# Nanobody substitutions against a bacterial methionine–tRNA ligase

Target, a bacterial methionine–tRNA ligase or one domain of it: MGSTDADGALLDFERVDVRVGTVARCEAFPEGRYSTHVLWIDLGAELGRMKSLARLVHYGDPSALVGRQVLCLVGLEPRQIGSHTSQVLTLAVPDANGDAVLVVPDPNAAGGDVPAGGRLF

Starting nanobody (VHH): QVQLQESGGGLVQPGGSLRLSCAASGSLGFLILMGWYRQTPGNQRELVATITGGGVKYYADSLKGRFTISRENAENTVYLQMNSLKPEDTAIYYCKYQNRDIHGLFEDYWGQGTQVTVSS

Predicted starting complex, target first:
């Protein structure tokens, strides 16, 4: 039996604003208690470049992230973390230890990168 | 801030069973993972079993199906049922709680550890 939550789940998903972004700049954040990286992410012409602090223990070389596409939850209240303002949430799924594995557009589809700012559906 | 209360450790004979529990309280956040690690002297903590916020369970291969992790809904309590215990299971068992705030900041919390001793 389908529940009212099944129909409500799609409506809830459609309220969530997740966008594709391209990492323009990435730096290690060694002073962070938990976060390891500061990411500057281009989210397209409408949203522009936004900053995300994240714990990315599997991604030890920050420069290797530059140019890669990621998914970001937007519309959050900014949060001050050390000297940085974190504006968007870089999305991940956990491995067996709970460590983040980035969620990205399929690089083998569409002949390469997708337009920045594209909304998850 | 998260606080963890562990219980259920102790001394048991080989072949016996123990059930560990870990209750999380405080500012819990978005749950990434809860679980159990263990540590023997001179060694790093090793994964025993973890359960993600979505309910996916992971077990160390060395357990050979003897341990079961479960989580109680709404109580933020994780259990480790340990059956067919062997002397090599002797260790300090630590509860782990990992959450994430709305800005992607992960926080790891560890319990104080509970001794499990399997003595022949």
């Amino acid at each position: 039996m389908g529940s009212t939550d099944a129909d409500g789940a799609l409506l809830d998903f459609e309220r969530v604003d997740v966008r594709v972004g391209t990492v323009a700049r990435c730096e290690a954040f060694p002073e962070g208690r938990y976060s390891t990286h500061v990411l500057w992410i281009d989210l397209g012409a409408e949203l522009g470049r936004m900053k995300s602090l994240a714990r990315l223990v599997h991604y030890g070389d920050p420069s290797a992230l530059v140019g890669r596409q990621v998914l970001c939850l937007v519309g959050l209240e900014p949060r001050q973390i050390g000297s940085h303002t974190s504006q968007v949430l870089t999305l991940a799924v956990p491995d067996a230890n709970g460590d983040a594995v980035l969620v990205v557009p399929d690089p083998n589809a569409a002949g390469g990168d997708v337009p920045a700012g594209g909304r998850l559906f | 801030q998260v606080q963890l209360q562990e219980s259920g450790g102790g001394l048991v004979q080989p072949g016996g069973s123990l059930r560990l529990s870990c209750a999380a309280s405080g500012s819990l956040g978005f749950l990434i993972l809860m679980g159990w690690y263990r540590q023997t002297p001179g060694n790093q903590r090793e994964l025993v079993a973890t359960i993600t916020g979505g309910g996916v369970k992971y077990y160390a291969d060395s357990l050979k199906g003897r341990f079961t992790i479960s989580r109680e809904n709404a109580e933020n309590t994780v259990y480790l049922q340990m059956n067919s215990l062997k002397p090599e299971d002797t260790a300090i068992y630590y509860c782990k709680y990992q959450n994430r705030d709305i800005h992607g900041l992960f926080e790891d919390y560890w319990g104080q550890g509970t001794q499990v001793t399997v003595s022949s």

Numbering runs sequentially along each chain, not by an antibody scheme. All structures and binding outcomes here are computed rather than measured.

The starting site has two parts. The target's Pro94–Gly98 turn meets the binder's CDR1, CDR2, framework and the base of CDR3, while the rest of CDR3 reaches target Arg55, Arg79, Ile81 and other nearby residues. Each variant is made from, and compared with, the incumbent, the best design so far.

## Tyr58Gly/Leu105Arg

Does binding survive Tyr58Gly/Leu105Arg intact?

Prediction: No, it weakens sharply. Binder Tyr58, in CDR2, rests against target Asp95 and Ala96, and Leu105, in CDR3, against target Arg79 and Ile81. The variant has no reliable placement. Losing the ring could hurt, as could putting a positive charge beside an arginine, but the effects cannot be separated.

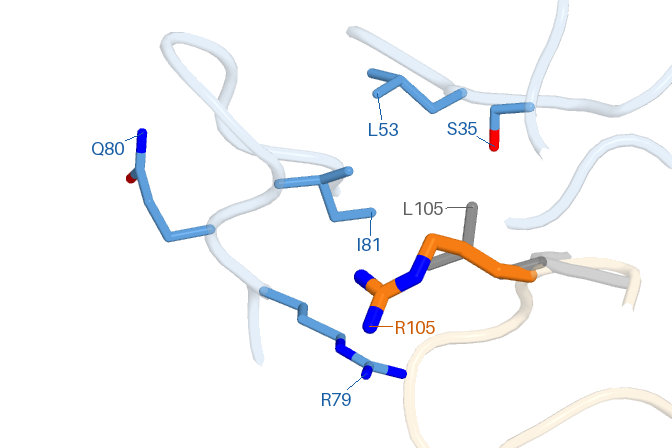
Leu105Arg, laid onto the earlier pose near target Arg79 and Ile81, with the old side chain gray, the new one orange and target residues blue. The close-ups each come from a single predicted structure, whose polar contacts are dashed; some don't hold up in repeat predictions, and the text doesn't count them.

## Ile102Asp/Leu105Ala

Is Ile102Asp/Leu105Ala expected to strengthen or weaken binding?

Prediction: It weakens it greatly, leaving the binder's position uncertain. Ile102, in CDR3, has no steady target contact to lose, whereas alanine removes most of the side chain that meets target Arg79 and Ile81. That makes Leu105Ala the likelier cause, though neither substitution is tested alone.

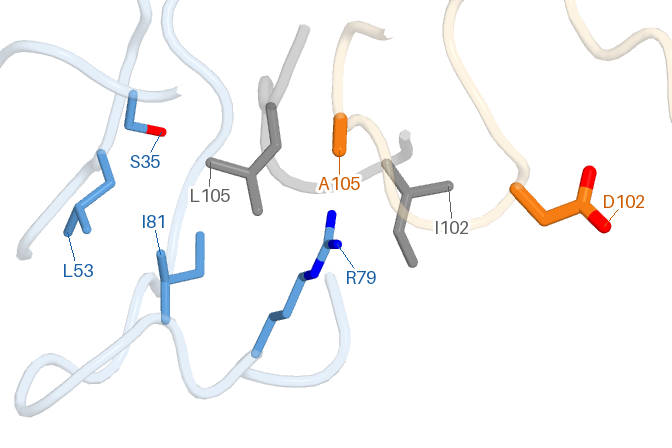
Ile102Asp/Leu105Ala near target Ser35, Leu53, Arg79 and Ile81.

## Tyr58Arg

Does Tyr58Arg make a better or a worse binder?

Prediction: A much worse one, with no dependable binding geometry. Arginine might seem a good partner for target Asp95, but tyrosine's flat ring probably covers Asp95 and Ala96 in a way a flexible, charged chain cannot.

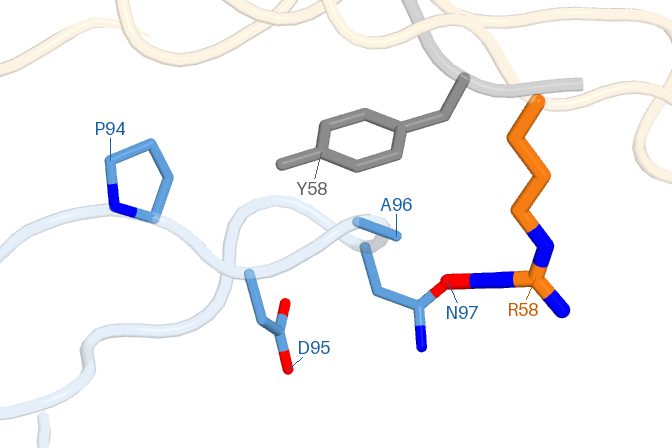
Tyr58Arg beside target Pro94 to Asn97.

## Phe106Pro

Does Phe106Pro tend to improve or spoil binding?

Prediction: It tends to improve it, and the variant becomes the incumbent. Proline keeps phenylalanine's contact with target Arg55, while binder Arg100 loses touch with target Leu89. The contacts do not explain the gain; proline may stiffen CDR3 in a useful shape.

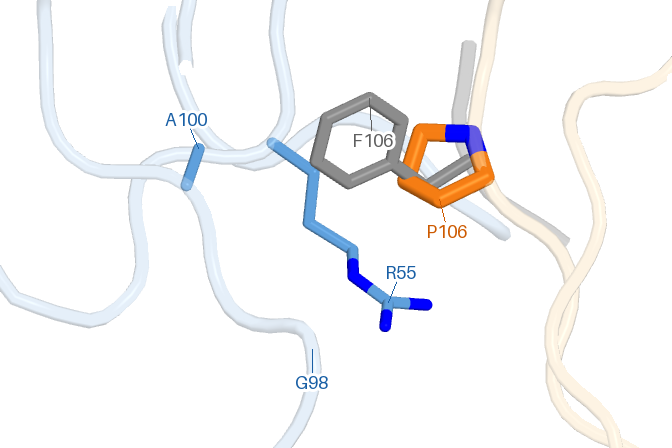
Phe106Pro with target Arg55, Gly98 and Ala100.

## Leu33His

Does binding come through Leu33His intact?

Prediction: No, it is far weaker. Leu33, in CDR1, lies against target Asn97 and Gly98. Histidine keeps both contacts and adds a hydrogen bond to the backbone of target Ala96, but the binder shifts. Its Pro106 and Asp108 lose target Arg55, breaking a salt bridge, and its Glu107 loses target Tyr34. The new bond apparently cannot repay those distant losses.

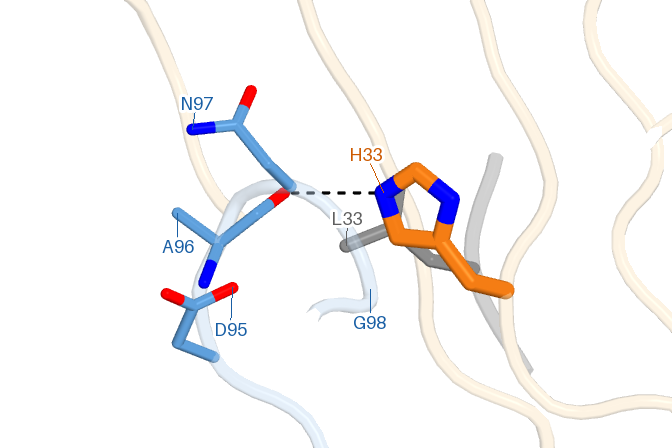
Leu33His beside target Asp95 to Gly98.

## Lys57Thr

Is Lys57Thr likely to strengthen or weaken binding?

Prediction: It weakens it. Neither lysine nor threonine at this CDR2 position holds a steady target contact, so the contacts leave the decline unexplained.

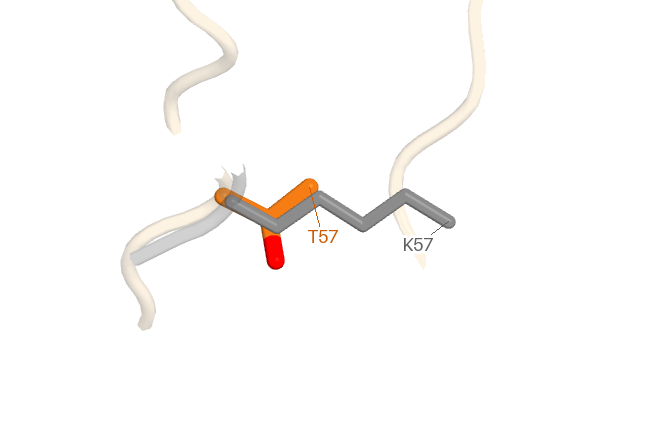
Lys57Thr, with no target residue close enough to draw.

## Leu33Gln

Is the binder better or worse with Leu33Gln?

Prediction: Far worse, and it finds no convincing position on the target. Glutamine is longer and more polar than leucine, and probably fits poorly where leucine meets target Asn97 and Gly98.

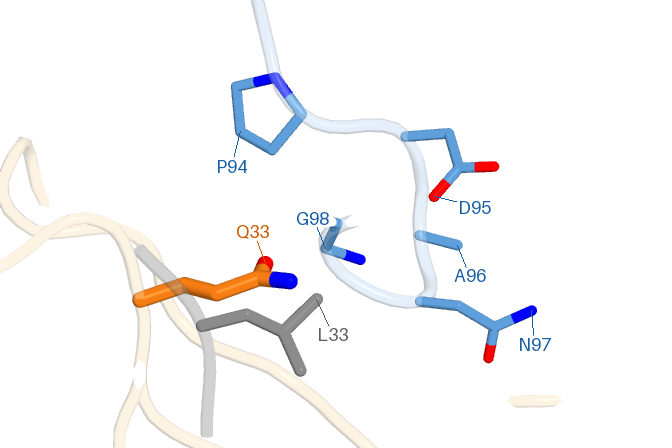
Leu33Gln beside target Pro94 to Gly98.

## Leu33Asn

Would Leu33Asn improve or spoil binding?

Prediction: It spoils it badly, again with no trustworthy placement. Asparagine resembles leucine in size and branching, so size alone seems insufficient against target Asn97 and Gly98. Nonpolar character probably matters too.

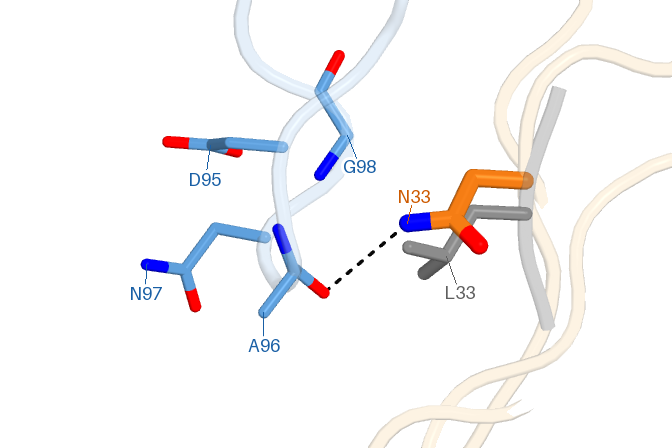
Leu33Asn beside target Asp95 to Gly98.

## Gly104Trp

Does binding survive Gly104Trp?

Prediction: Yes, and it improves. Gly104, in CDR3, only grazes target Leu89, whereas tryptophan nestles among target Leu76, Glu77, Arg79, Ser86, Gln87 and Val88. The backbone of binder Ile102 also gains a hydrogen bond to target Arg79, and binder Leu105 reaches target Ser35 and Ala54. The broad ring seems to fill unused space and settle the loop. The new incumbent carries Trp104 and Pro106.

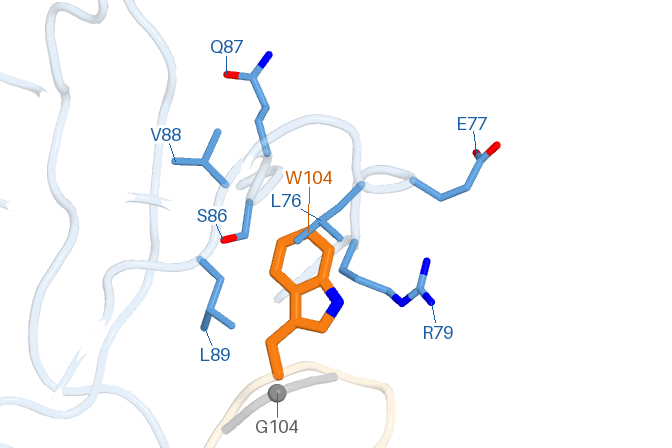
Gly104Trp among target Leu76, Glu77, Arg79 and Ser86 to Leu89.

## Gly53Ser/His103Leu

Is Gly53Ser/His103Leu expected to strengthen or weaken binding?

Prediction: Neither; it stays about the same, and the incumbent stands. Binder position 53, in CDR2, has no steady target contact either way. In CDR3, His103 brushes target Arg79 and Ile81, and leucine brushes only Ile81. Binder Glu107 gains a hydrogen bond to target Tyr34 while Ile102 loses its bond to target Arg79, perhaps an even trade.

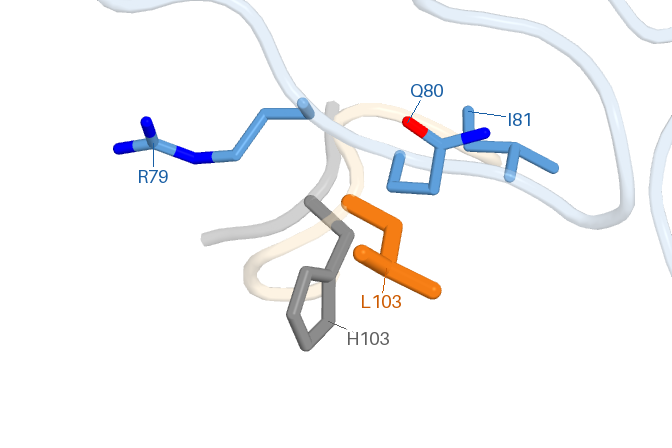
His103Leu near target Arg79, Gln80 and Ile81.

## Leu33Phe/Tyr58Gly

Does Leu33Phe/Tyr58Gly give a better or a worse binder?

Prediction: A far worse one, whose placement is unresolved. Phenylalanine may crowd target Asn97 and Gly98, where leucine sits, and glycine removes the ring that covers target Ala96. Both alter the grip on the same turn, and either could be responsible.

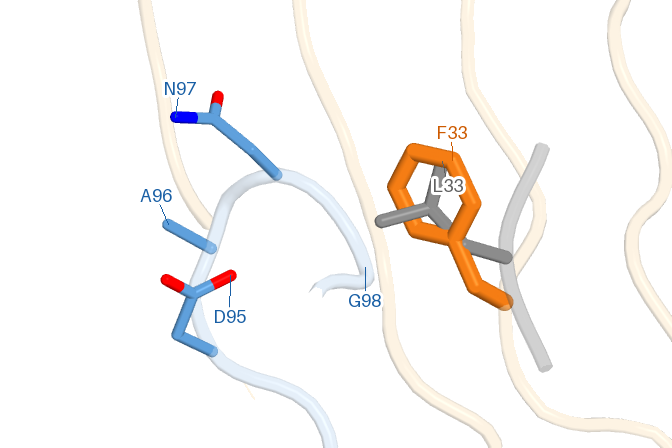
Leu33Phe beside target Asp95 to Gly98.

## Leu105Val

Does Leu105Val tend to improve or spoil binding?

Prediction: It seems to do neither, so leucine stays. Leucine meets target Ser35, Ala54 and Ile81; the shorter valine keeps Ser35 and trades the others for target Tyr34. With Trp104 in place, this position appears to accept either branched, nonpolar side chain.

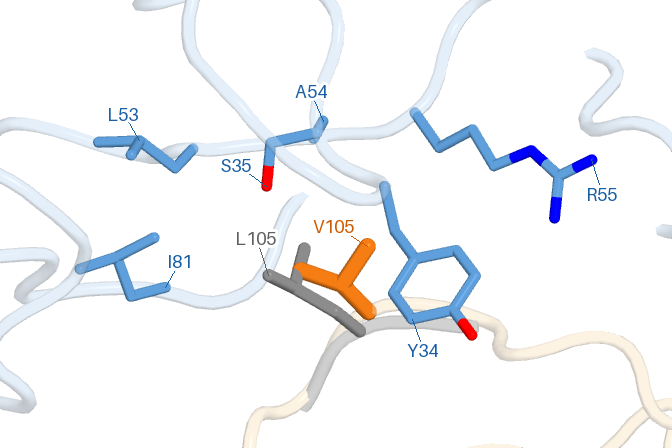
Leu105Val among target Tyr34, Ser35, Ala54 and Ile81.

## His103Trp

Does binding remain intact after His103Trp?

Prediction: Yes, it is about unchanged, and the incumbent is kept. Tryptophan lies more fully against target Arg79 but gives up histidine's light touch on target Ile81. Extra bulk alone appears to add little here.

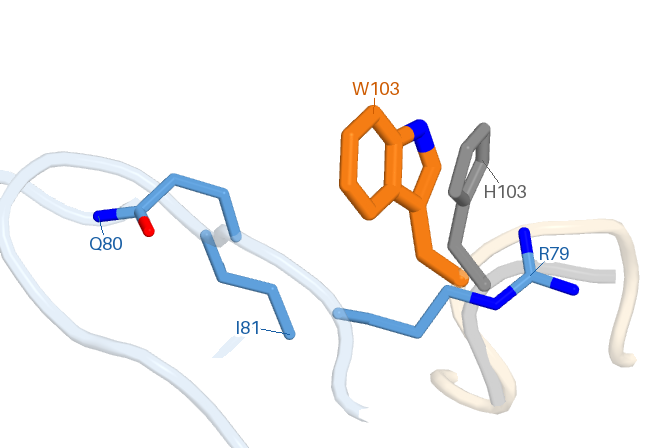
His103Trp near target Arg79, Gln80 and Ile81.

## Ile102Asp/His103Leu

Is Ile102Asp/His103Leu likely to strengthen or weaken binding?

Prediction: It strengthens it, and both substitutions join the incumbent. Asp102 keeps isoleucine's backbone hydrogen bond to target Arg79, and Leu103 sits against target Arg79 and Ile81, which histidine only brushes. Binder Glu107 leaves target Tyr34 and forms a salt bridge with target Arg33. Binder Gln98 loses its hydrogen bond to target Gly98, and Leu105 loses target Ser35.

Negative charge may suit this arginine-rich surface, although Asp102 shows no salt bridge. Each substitution has appeared in another pair without a gain, so neither can take sole credit.

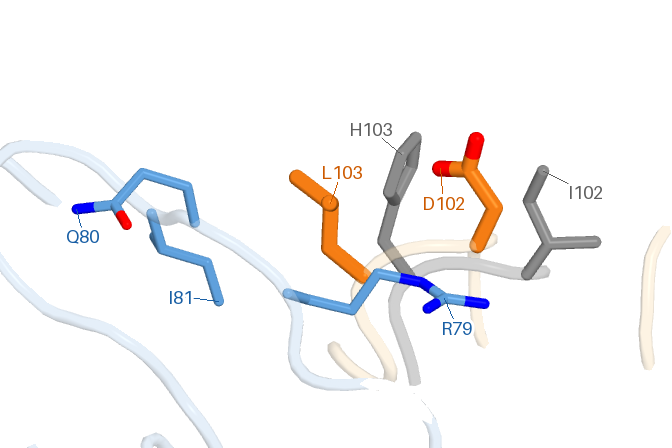
Ile102Asp/His103Leu near target Arg79, Gln80 and Ile81.

## Ile32Tyr

Is the binder better or worse with Ile32Tyr?

Prediction: Much worse, with no credible docking position, so isoleucine stays. Ile32, in CDR1, fits against target Pro94 and Gly98, where tyrosine's longer, rigid side chain may lack room.

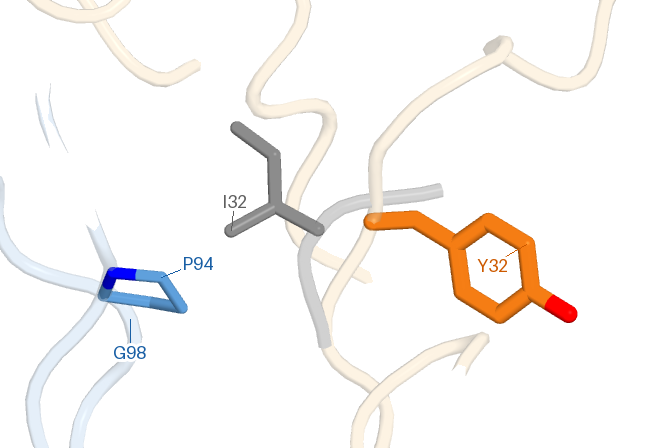
Ile32Tyr, laid onto the earlier pose beside target Pro94 and Gly98.

## What this target wants from a binder

The best design carries Ile102Asp/His103Leu/Gly104Trp/Phe106Pro. It is predicted to bind far better than the start, with a confidently modelled interface.

Final sequence: QVQLQESGGGLVQPGGSLRLSCAASGSLGFLILMGWYRQTPGNQRELVATITGGGVKYYADSLKGRFTISRENAENTVYLQMNSLKPEDTAIYYCKYQNRDDLWLPEDYWGQGTQVTVSS

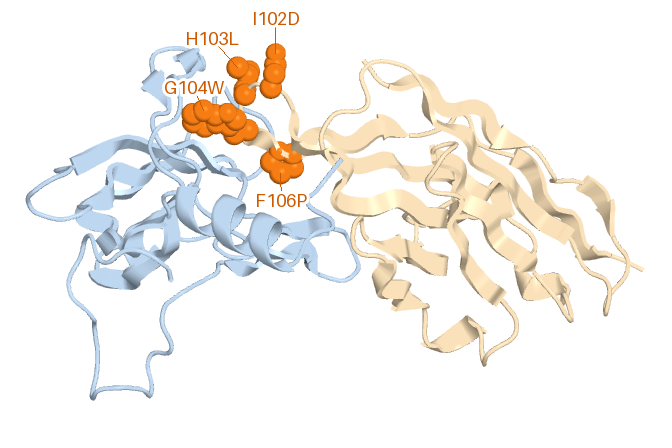
The final complex, with the target pale blue, the binder pale orange and side chains that differ from the start as orange spheres.

At the target's Pro94–Gly98 turn, the predictions favor keeping the binder's branched, nonpolar Ile32 and Leu33 and its aromatic Tyr58. Binder Tyr37, Thr50 and Lys96 supply hydrogen bonds to target Ala96 and Asn97, though no variant tests them.

In CDR3, they favor a large aromatic at 104, with tryptophan lying between the target's Leu76–Arg79 and Ser86–Leu89 stretches. They also favor proline at 106, leucine or valine at 105, and Asp102 paired with Leu103 beside target Arg79 and Ile81. The binder's acidic Glu107 and Asp108, also unvaried, form salt bridges with target Arg33 and Arg55, respectively.

The predictions argue against polar replacements for binder Leu33, tyrosine at 32, removing the ring at 58, and threonine in place of Lys57. Arginine or alanine at 105 and phenylalanine at 33 are also suspect, although each is tried only in a pair.